Binder design against a YbaK domain protein

The target was a YbaK/aminoacyl-tRNA synthetase-associated domain-containing protein from the Microgenomates group.

Target sequence: MMKNVLDLLDSLDVKYVKHDHPAVFTCDEADKYWVNTQAAHTKNLFLKAEKPPHKYFLYILECKKRADLKQLAMNLGTDRLTFGKENELKQILGLTPGSVSPFGLINDKDHQVTVLIDHELSTMNYLLFHPNTNTATLEISRAGFDLFLNHTGHLAHPV

Starting minibinder sequence: MNFEENYEFMELYQNDPAMYDVAGRYLKLARRMGEKGEDEALHILIYLAVLAAKRGDRALYRELIRIIRRELRRAERRDPSFRRR

In silico complex, binder last:
Amino acid sequence: MMKNVLDLLDSLDVKYVKHDHPAVFTCDEADKYWVNTQAAHTKNLFLKAEKPPHKYFLYILECKKRADLKQLAMNLGTDRLTFGKENELKQILGLTPGSVSPFGLINDKDHQVTVLIDHELSTMNYLLFHPNTNTATLEISRAGFDLFLNHTGHLAHPV
Amino acid sequence: MNFEENYEFMELYQNDPAMYDVAGRYLKLARRMGEKGEDEALHILIYLAVLAAKRGDRALYRELIRIIRRELRRAERRDPSFRRR
Repeated sequence: MMKNVLDLLDSLDVKYVKHDHPAVFTCDEADKYWVNTQAAHTKNLFLKAEKPPHKYFLYILECKKRADLKQLAMNLGTDRLTFGKENELKQILGLTPGSVSPFGLINDKDHQVTVLIDHELSTMNYLLFHPNTNTATLEISRAGFDLFLNHTGHLAHPV
Repeated sequence: MNFEENYEFMELYQNDPAMYDVAGRYLKLARRMGEKGEDEALHILIYLAVLAAKRGDRALYRELIRIIRRELRRAERRDPSFRRR
């Protein structure tokens, strides 16, 4: 089992820049130490349509935006969206709460998860993720992120 | 309040290791003890931490997490059936 995001990205030949910084507690606090104005700070919501058989989603959005799950469900044509349970996150993405990220998609062998990217992110040249620590930020080009998703058998759907 | 139905809590629970740790430990105590396992003070403190995070108040969030961890240790010691395995 791959123990960290960096080993995963290296194994898939996905390029990234790792920025080390003092501990941060808000998603854009790292901007104190370095800035890429073409990059978006992201957060990741593991969601499901409430009624079985559950459809699962990983919704990637700008980190300060509050998701409108009701509107998202309407746009997707699904029943009510709720957060996926801890056991579902573990079984499908191999992740625990507190560490939800798109890098768990390597574990979604049955492609149960539909990847959604917020429309505000779809034109950003770079995306910023945290590799399970608050002292580093991973910068990945949008093309590099799409390559990662291709390796896992997923596509990012703009919403 | 039911934390699992609160958007701000669930967003933080999925994305912040500190909230996962403290809220997970609290929910585990509540589940094992039923209503006797619920500590009203811990419940309120976790809710306040969620509000601090929503506001971007980093100093308050950090302090509340520290306080919650202290109170969790006290509660976990008072429950002789609580064991990590």

All structures and outcomes here are model predictions, not measurements, and real binding may differ.

The first candidate was Y7W+R58W. In the binder's first helix, Y7 lay against target R66, A67, L69 and F83 and hydrogen-bonded to the A67 backbone, while R58, in the fourth helix, touched target T26 and formed a salt bridge with E29. Predicted affinity was lower than for the starting design, which remained the baseline. W7 kept only L69 and F83, and W58 exchanged the salt bridge for a hydrogen bond to target D28. Losing the tyrosine hydroxyl or the charge pair could explain the drop.

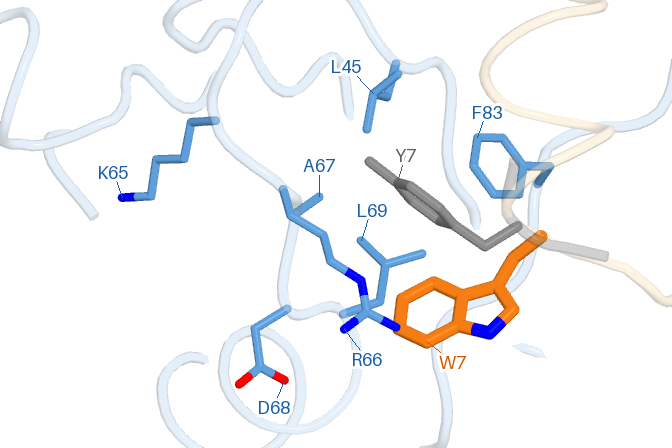
Y7W near target R66, A67, L69 and F83, with the old side chain gray, the new one orange and target residues blue. Each close-up shows one of several predicted models, with close polar atoms joined by dashes; the text goes by what most predictions agree on, which may be fewer bonds.

Y7H+Y20V replaced the same tyrosine along with Y20, which reached from the second helix to hydrogen-bond with target E86 and cover T96, P97 and G98. Computed binding went down sharply. H7 retained only L69 and F83, and V20 only P97. Both shorter side chains probably lacked the reach to combine packing with a hydrogen bond.

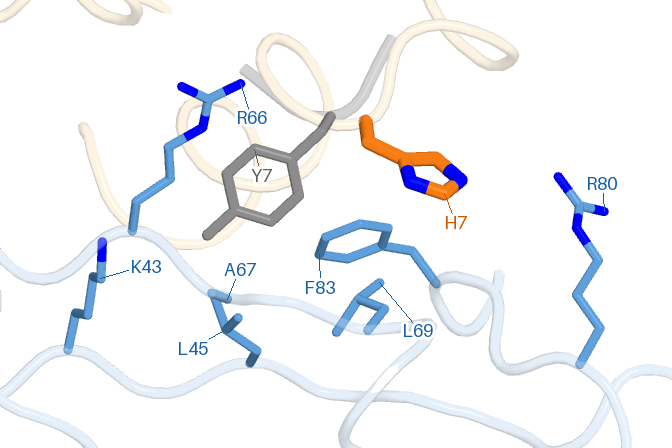
Y7H beside target R66, A67, L69 and F83.

Next came Q14W+R58K. Binder Q14, in the first helix, sat among target F46, F83 and V100 and hydrogen-bonded to the F46 backbone, while its own backbone bonded to G98, S99 and V100. R58 paired with target E29. The calculation strongly disfavored this candidate. W14 kept the main-chain bonds but left F46 for a patch including E86 and L89, and K58 paired with D28 instead. Binder Y13 also lost a hydrogen bond to target E86, so the bulky ring may have disturbed its neighbors.

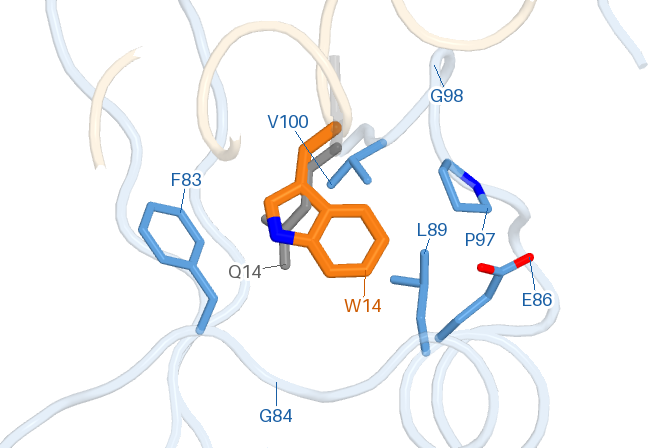
Q14W among target F83, E86, L89, P97 and V100.

Q14Y+Y20K altered both the glutamine bonded to target F46 and the tyrosine bonded to E86. It ranked far worse. Y14 found hydrogen bonds to the target backbone at G84 and E86 but abandoned F46, and K20 touched only P97 and G98, forming no salt bridge with E86. The new bonds apparently could not substitute for the original ones.

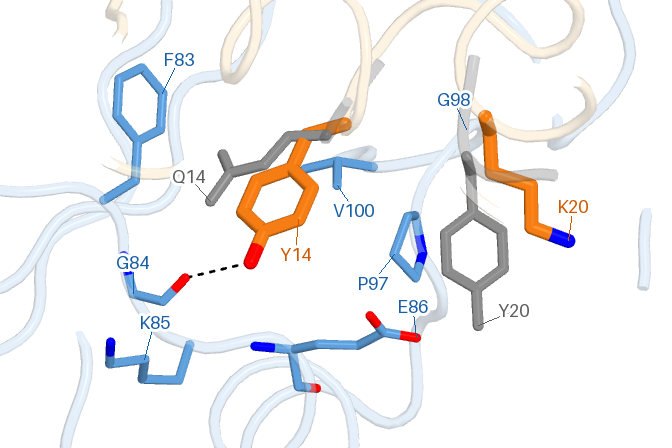
Q14Y and Y20K near target F83, G84, E86, P97 and G98.

In D16H+P17E, the replaced residues were D16, in the loop after the binder's first helix, which grazed target G98, and P17, which rested on G98 from the start of the second helix. Predicted affinity was much lower. H16 gained packing and a hydrogen bond to the backbone of target F25, while E17 only brushed G98 and N132. Removing the rigid proline may have loosened this turn, though the contacts alone do not explain so large a loss.

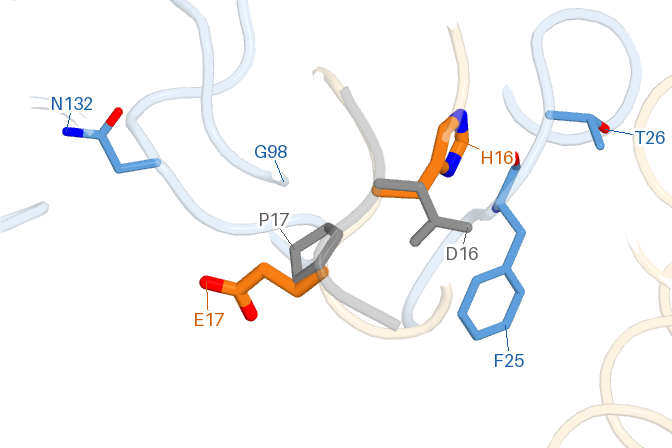
D16H and P17E near target F25, G98 and N132.

E11I+Y13G changed two residues of the first helix. E11 lay against target K43 and L45 and formed a salt bridge with K43, and Y13 touched P97 and hydrogen-bonded to E86 and, through its backbone, G98. The pair was computed to be highly unfavorable. The model could not place the binder reliably. Isoleucine cannot pair with lysine, and glycine removes the ring while tending to destabilize a helix, so either could have been responsible.

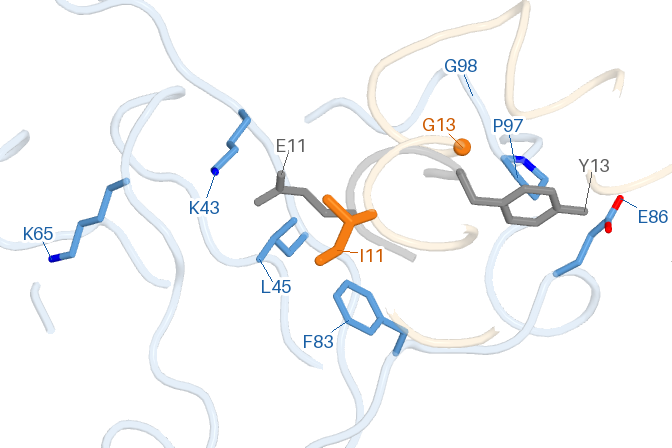
E11I and Y13G laid onto the baseline pose, near target K43, L45, E86 and P97.

Q14A+N15D replaced adjacent amides that bonded to one target strand, Q14 to the F46 backbone and N15 to the N44 backbone. Computed binding fell steeply, and the pose became uncertain. Neither alanine nor a charged aspartate side chain can donate a hydrogen bond, so the pair plausibly removed the binder's hold on that strand.

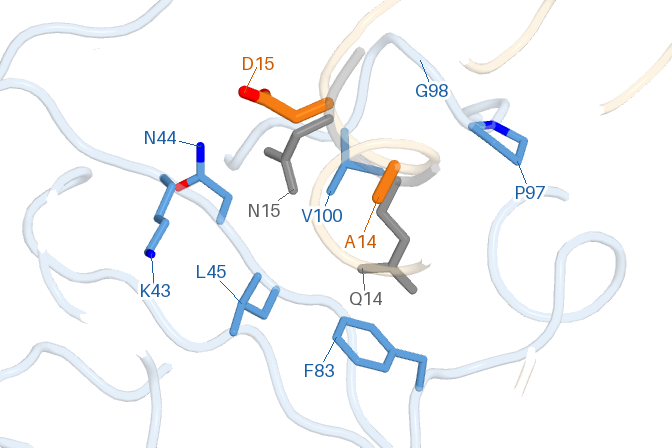
Q14A and N15D near target K43, N44, L45, F83 and V100.

E8D+Q14I shortened the first-helix acid that paired with target R66 and put a branched hydrocarbon in place of the glutamine at target F46. This candidate ranked far worse, with no dependable binding pose. Aspartate preserves the charge, making isoleucine, which has no amide to offer the target backbone, the likelier cause.

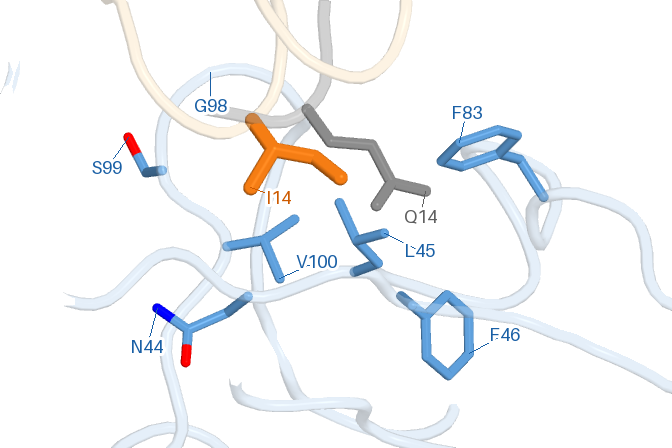
Q14I laid onto the baseline pose, near target F46, F83, S99 and V100.

Y61F+R62V lay in the fourth helix, where Y61 had no consistent target contact and R62 leaned on target F25. Predicted affinity was higher, and this candidate became the baseline. F61 and V62 both packed against F25, suggesting that this aromatic loop residue suits nonpolar neighbors, although their separate contributions were unknown. Binder Y13 lost its hydrogen bond to target E86, so that bond appeared dispensable.

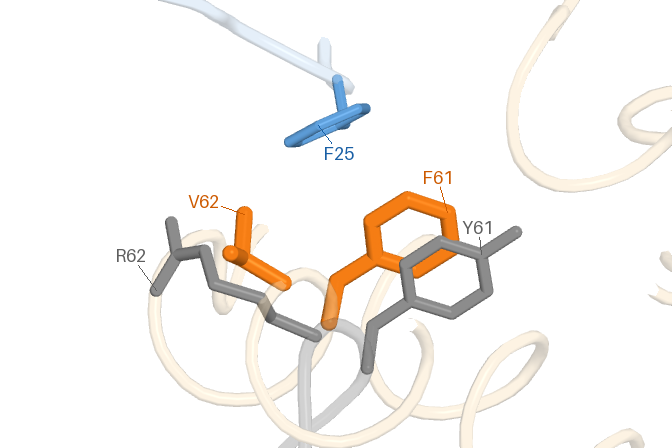
Y61F and R62V beside target F25.

On this baseline, E11L+R58N replaced the glutamate paired with target K43 and the arginine that now lay on target V24 and F25. It was heavily disfavored by the calculation. No trustworthy pose emerged. Leucine might suit nearby target L45, but like isoleucine it cannot balance the charge of K43, and asparagine has much less reach than arginine.

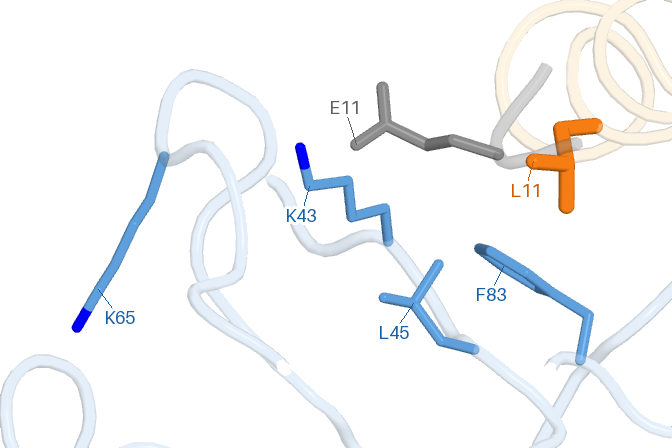
E11L laid onto the baseline pose, near target K43, L45 and F83.

Y7W+Y13S changed the tyrosine bonded to target A67 and the one resting on target P97. Computed binding went far down, and the binder's placement was unreliable. W7 had allowed a defined pose when paired with W58, so the loss of the Y13 ring may have added to the damage, though the baseline also differed.

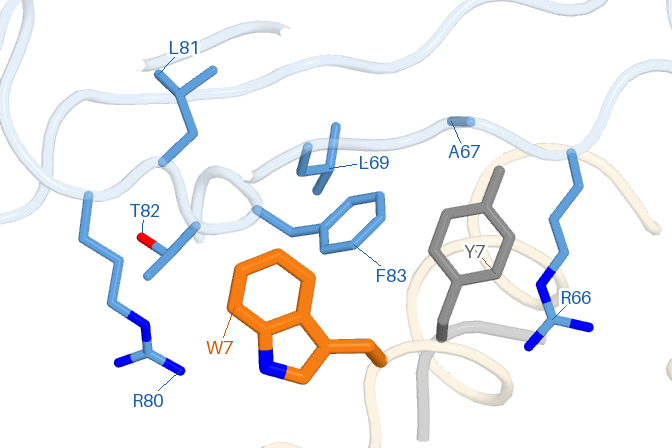
Y7W near target R66, A67, L69 and F83.

The following candidate was D16G+Y20L. Binder D16 made only glancing contact with target F25 and G98, whereas Y20 spanned T96 to G98 and bonded to E86. Predicted affinity was far lower. Without a credible pose, the reason could only be inferred: leucine lacks the ring and hydroxyl, as valine and lysine did, and glycine may have made the loop too flexible.

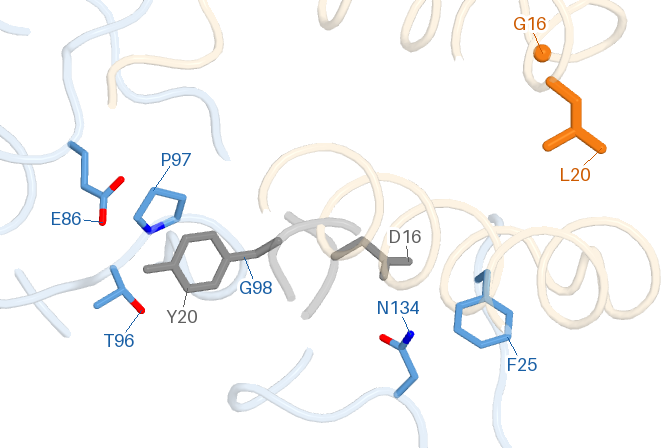
D16G and Y20L laid onto the baseline pose, near target F25, E86, T96, P97 and G98.

Q14M+A18L exchanged the glutamine at target F46 and F83 for a nonpolar residue of similar size and enlarged A18, a second-helix residue with no stable target contact. The result was computed to be very unfavorable. L18 reached target F25, and M14 kept the main-chain bonds but lost F46 and F83. Binder Y20 also slipped off target T96. Size alone seemed insufficient at position 14, again pointing to the amide.

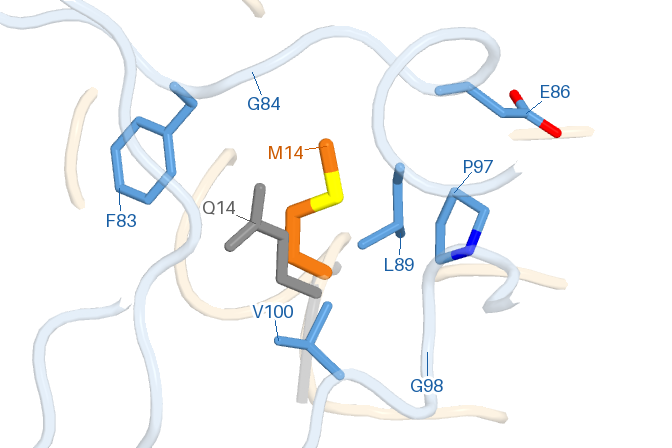
Q14M near target F83, P97, G98 and V100.

E8D+D16N shortened the acid paired with target R66 and neutralized the loop aspartate that skimmed target F25 and G98. Computed binding went up, and both replacements joined F61 and V62 in the baseline. D8 kept the salt bridge, N16 hydrogen-bonded to the F25 backbone, and binder A18 came to rest on F25, although binder K54 now sat near the like charge of R66. The new hydrogen bond was a plausible source of the gain, but N16 was not tested alone, and H16 had made a similar bond in a much poorer candidate.

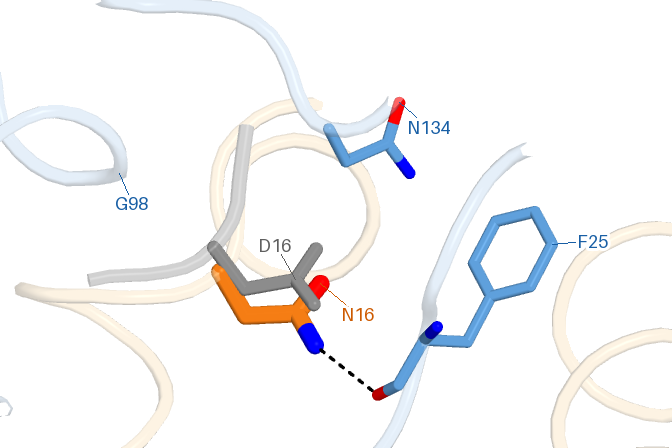
D16N near target F25, G98 and N134.

E11R+R55A reversed the charge facing target K43 and trimmed R55, a third-helix residue that had only slight contact with target D28. It ranked much worse, and the model found no convincing arrangement. Like isoleucine and leucine, arginine could not form the salt bridge at position 11, and it would probably repel K43 as well.

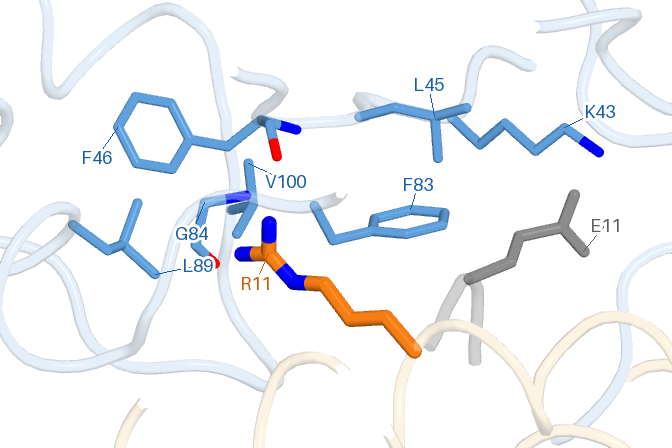
E11R laid onto the baseline pose, near target K43, L45 and F83.

Y7P+V62R removed the tyrosine spanning target R66, A67, L69 and F83 and restored arginine in place of the valine on target F25. The calculation disfavored it. P7 merely grazed F83, and proline may also have strained the helix. R62 kept F25, bonded to the target A23 backbone and paired with E29, but binder R58 lost its own contacts with F25 and E29, so the new salt bridge looked like an exchange more than an addition.

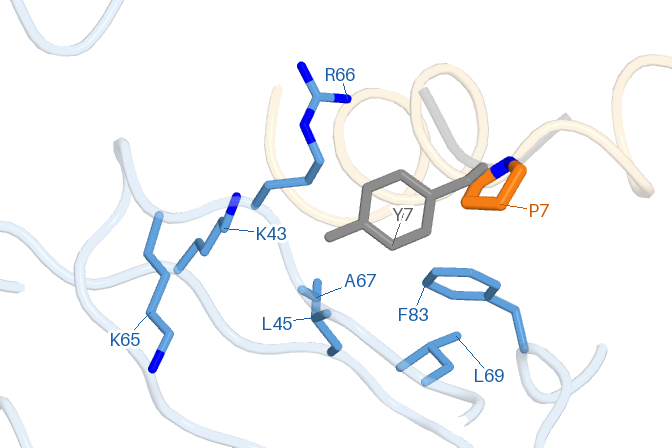
Y7P near target R66, A67, L69 and F83.

K54L+V62R combined the same replacement at target F25 with removal of the third-helix lysine lying near positively charged target R66. Predicted affinity was lower. L54 removed the like-charge pairing but made no lasting target contact. R62 again engaged A23, F25 and E29, while binder R58 again lost F25. The two arginines may have competed for one patch, although an effect of L54 could not be excluded.

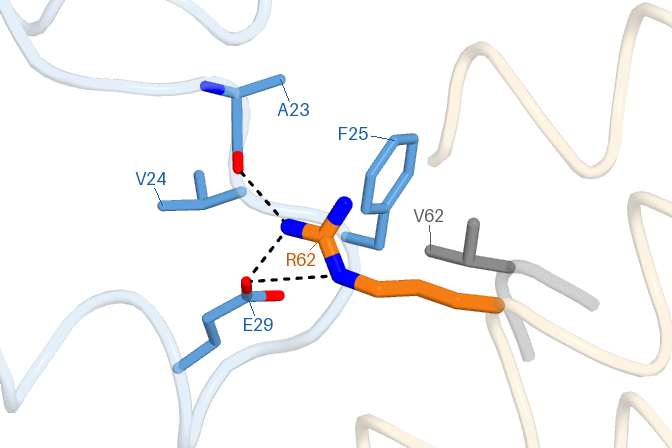
V62R near target A23, V24, F25 and E29.

The best design overall carried E8D+D16N+Y61F+R62V. It ranked better than the start, and its interface was predicted with confidence.

Final sequence: MNFEENYDFMELYQNNPAMYDVAGRYLKLARRMGEKGEDEALHILIYLAVLAAKRGDRALFVELIRIIRRELRRAERRDPSFRRR

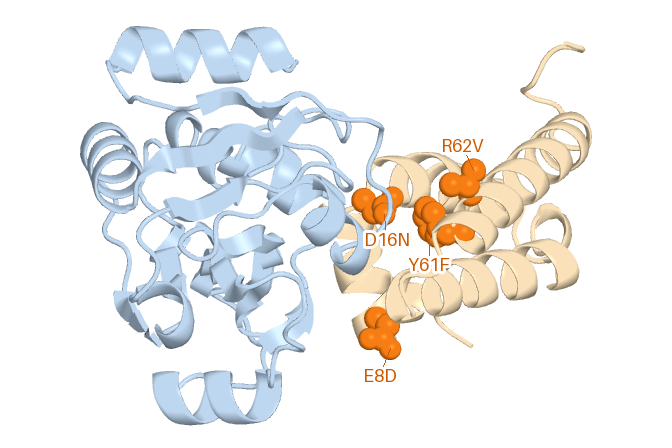
The final complex, with the target pale blue, the binder pale orange and side chains that differ from the start as orange spheres.

Because replacements were always made in pairs, preferences at single positions remained inferences. The predictions favored preserving the first helix's main contacts: tyrosine at binder position 7 for target A67, L69 and F83, an acid at 8 for R66, glutamate at 11 for K43, and tyrosine at 13 for P97. They favored glutamine at 14 and asparagine at 15 for the target backbone at F46 and N44, proline at 17, and tyrosine at 20 for E86 and the T96 to G98 loop. Both computed gains came with added contact around target F25, where the favored binder had a neutral hydrogen-bonding asparagine at 16, nonpolar phenylalanine and valine at 61 and 62, and arginine at 58 reaching target E29.

The calculations argued against aromatic or aliphatic substitutes for Q14, removing or reversing the charge of E11, replacing the tyrosines at 7, 13 and 20, and returning arginine to 62. New contacts elsewhere were not predicted to make up for losing the polar anchors at binder positions 7, 14 and 20.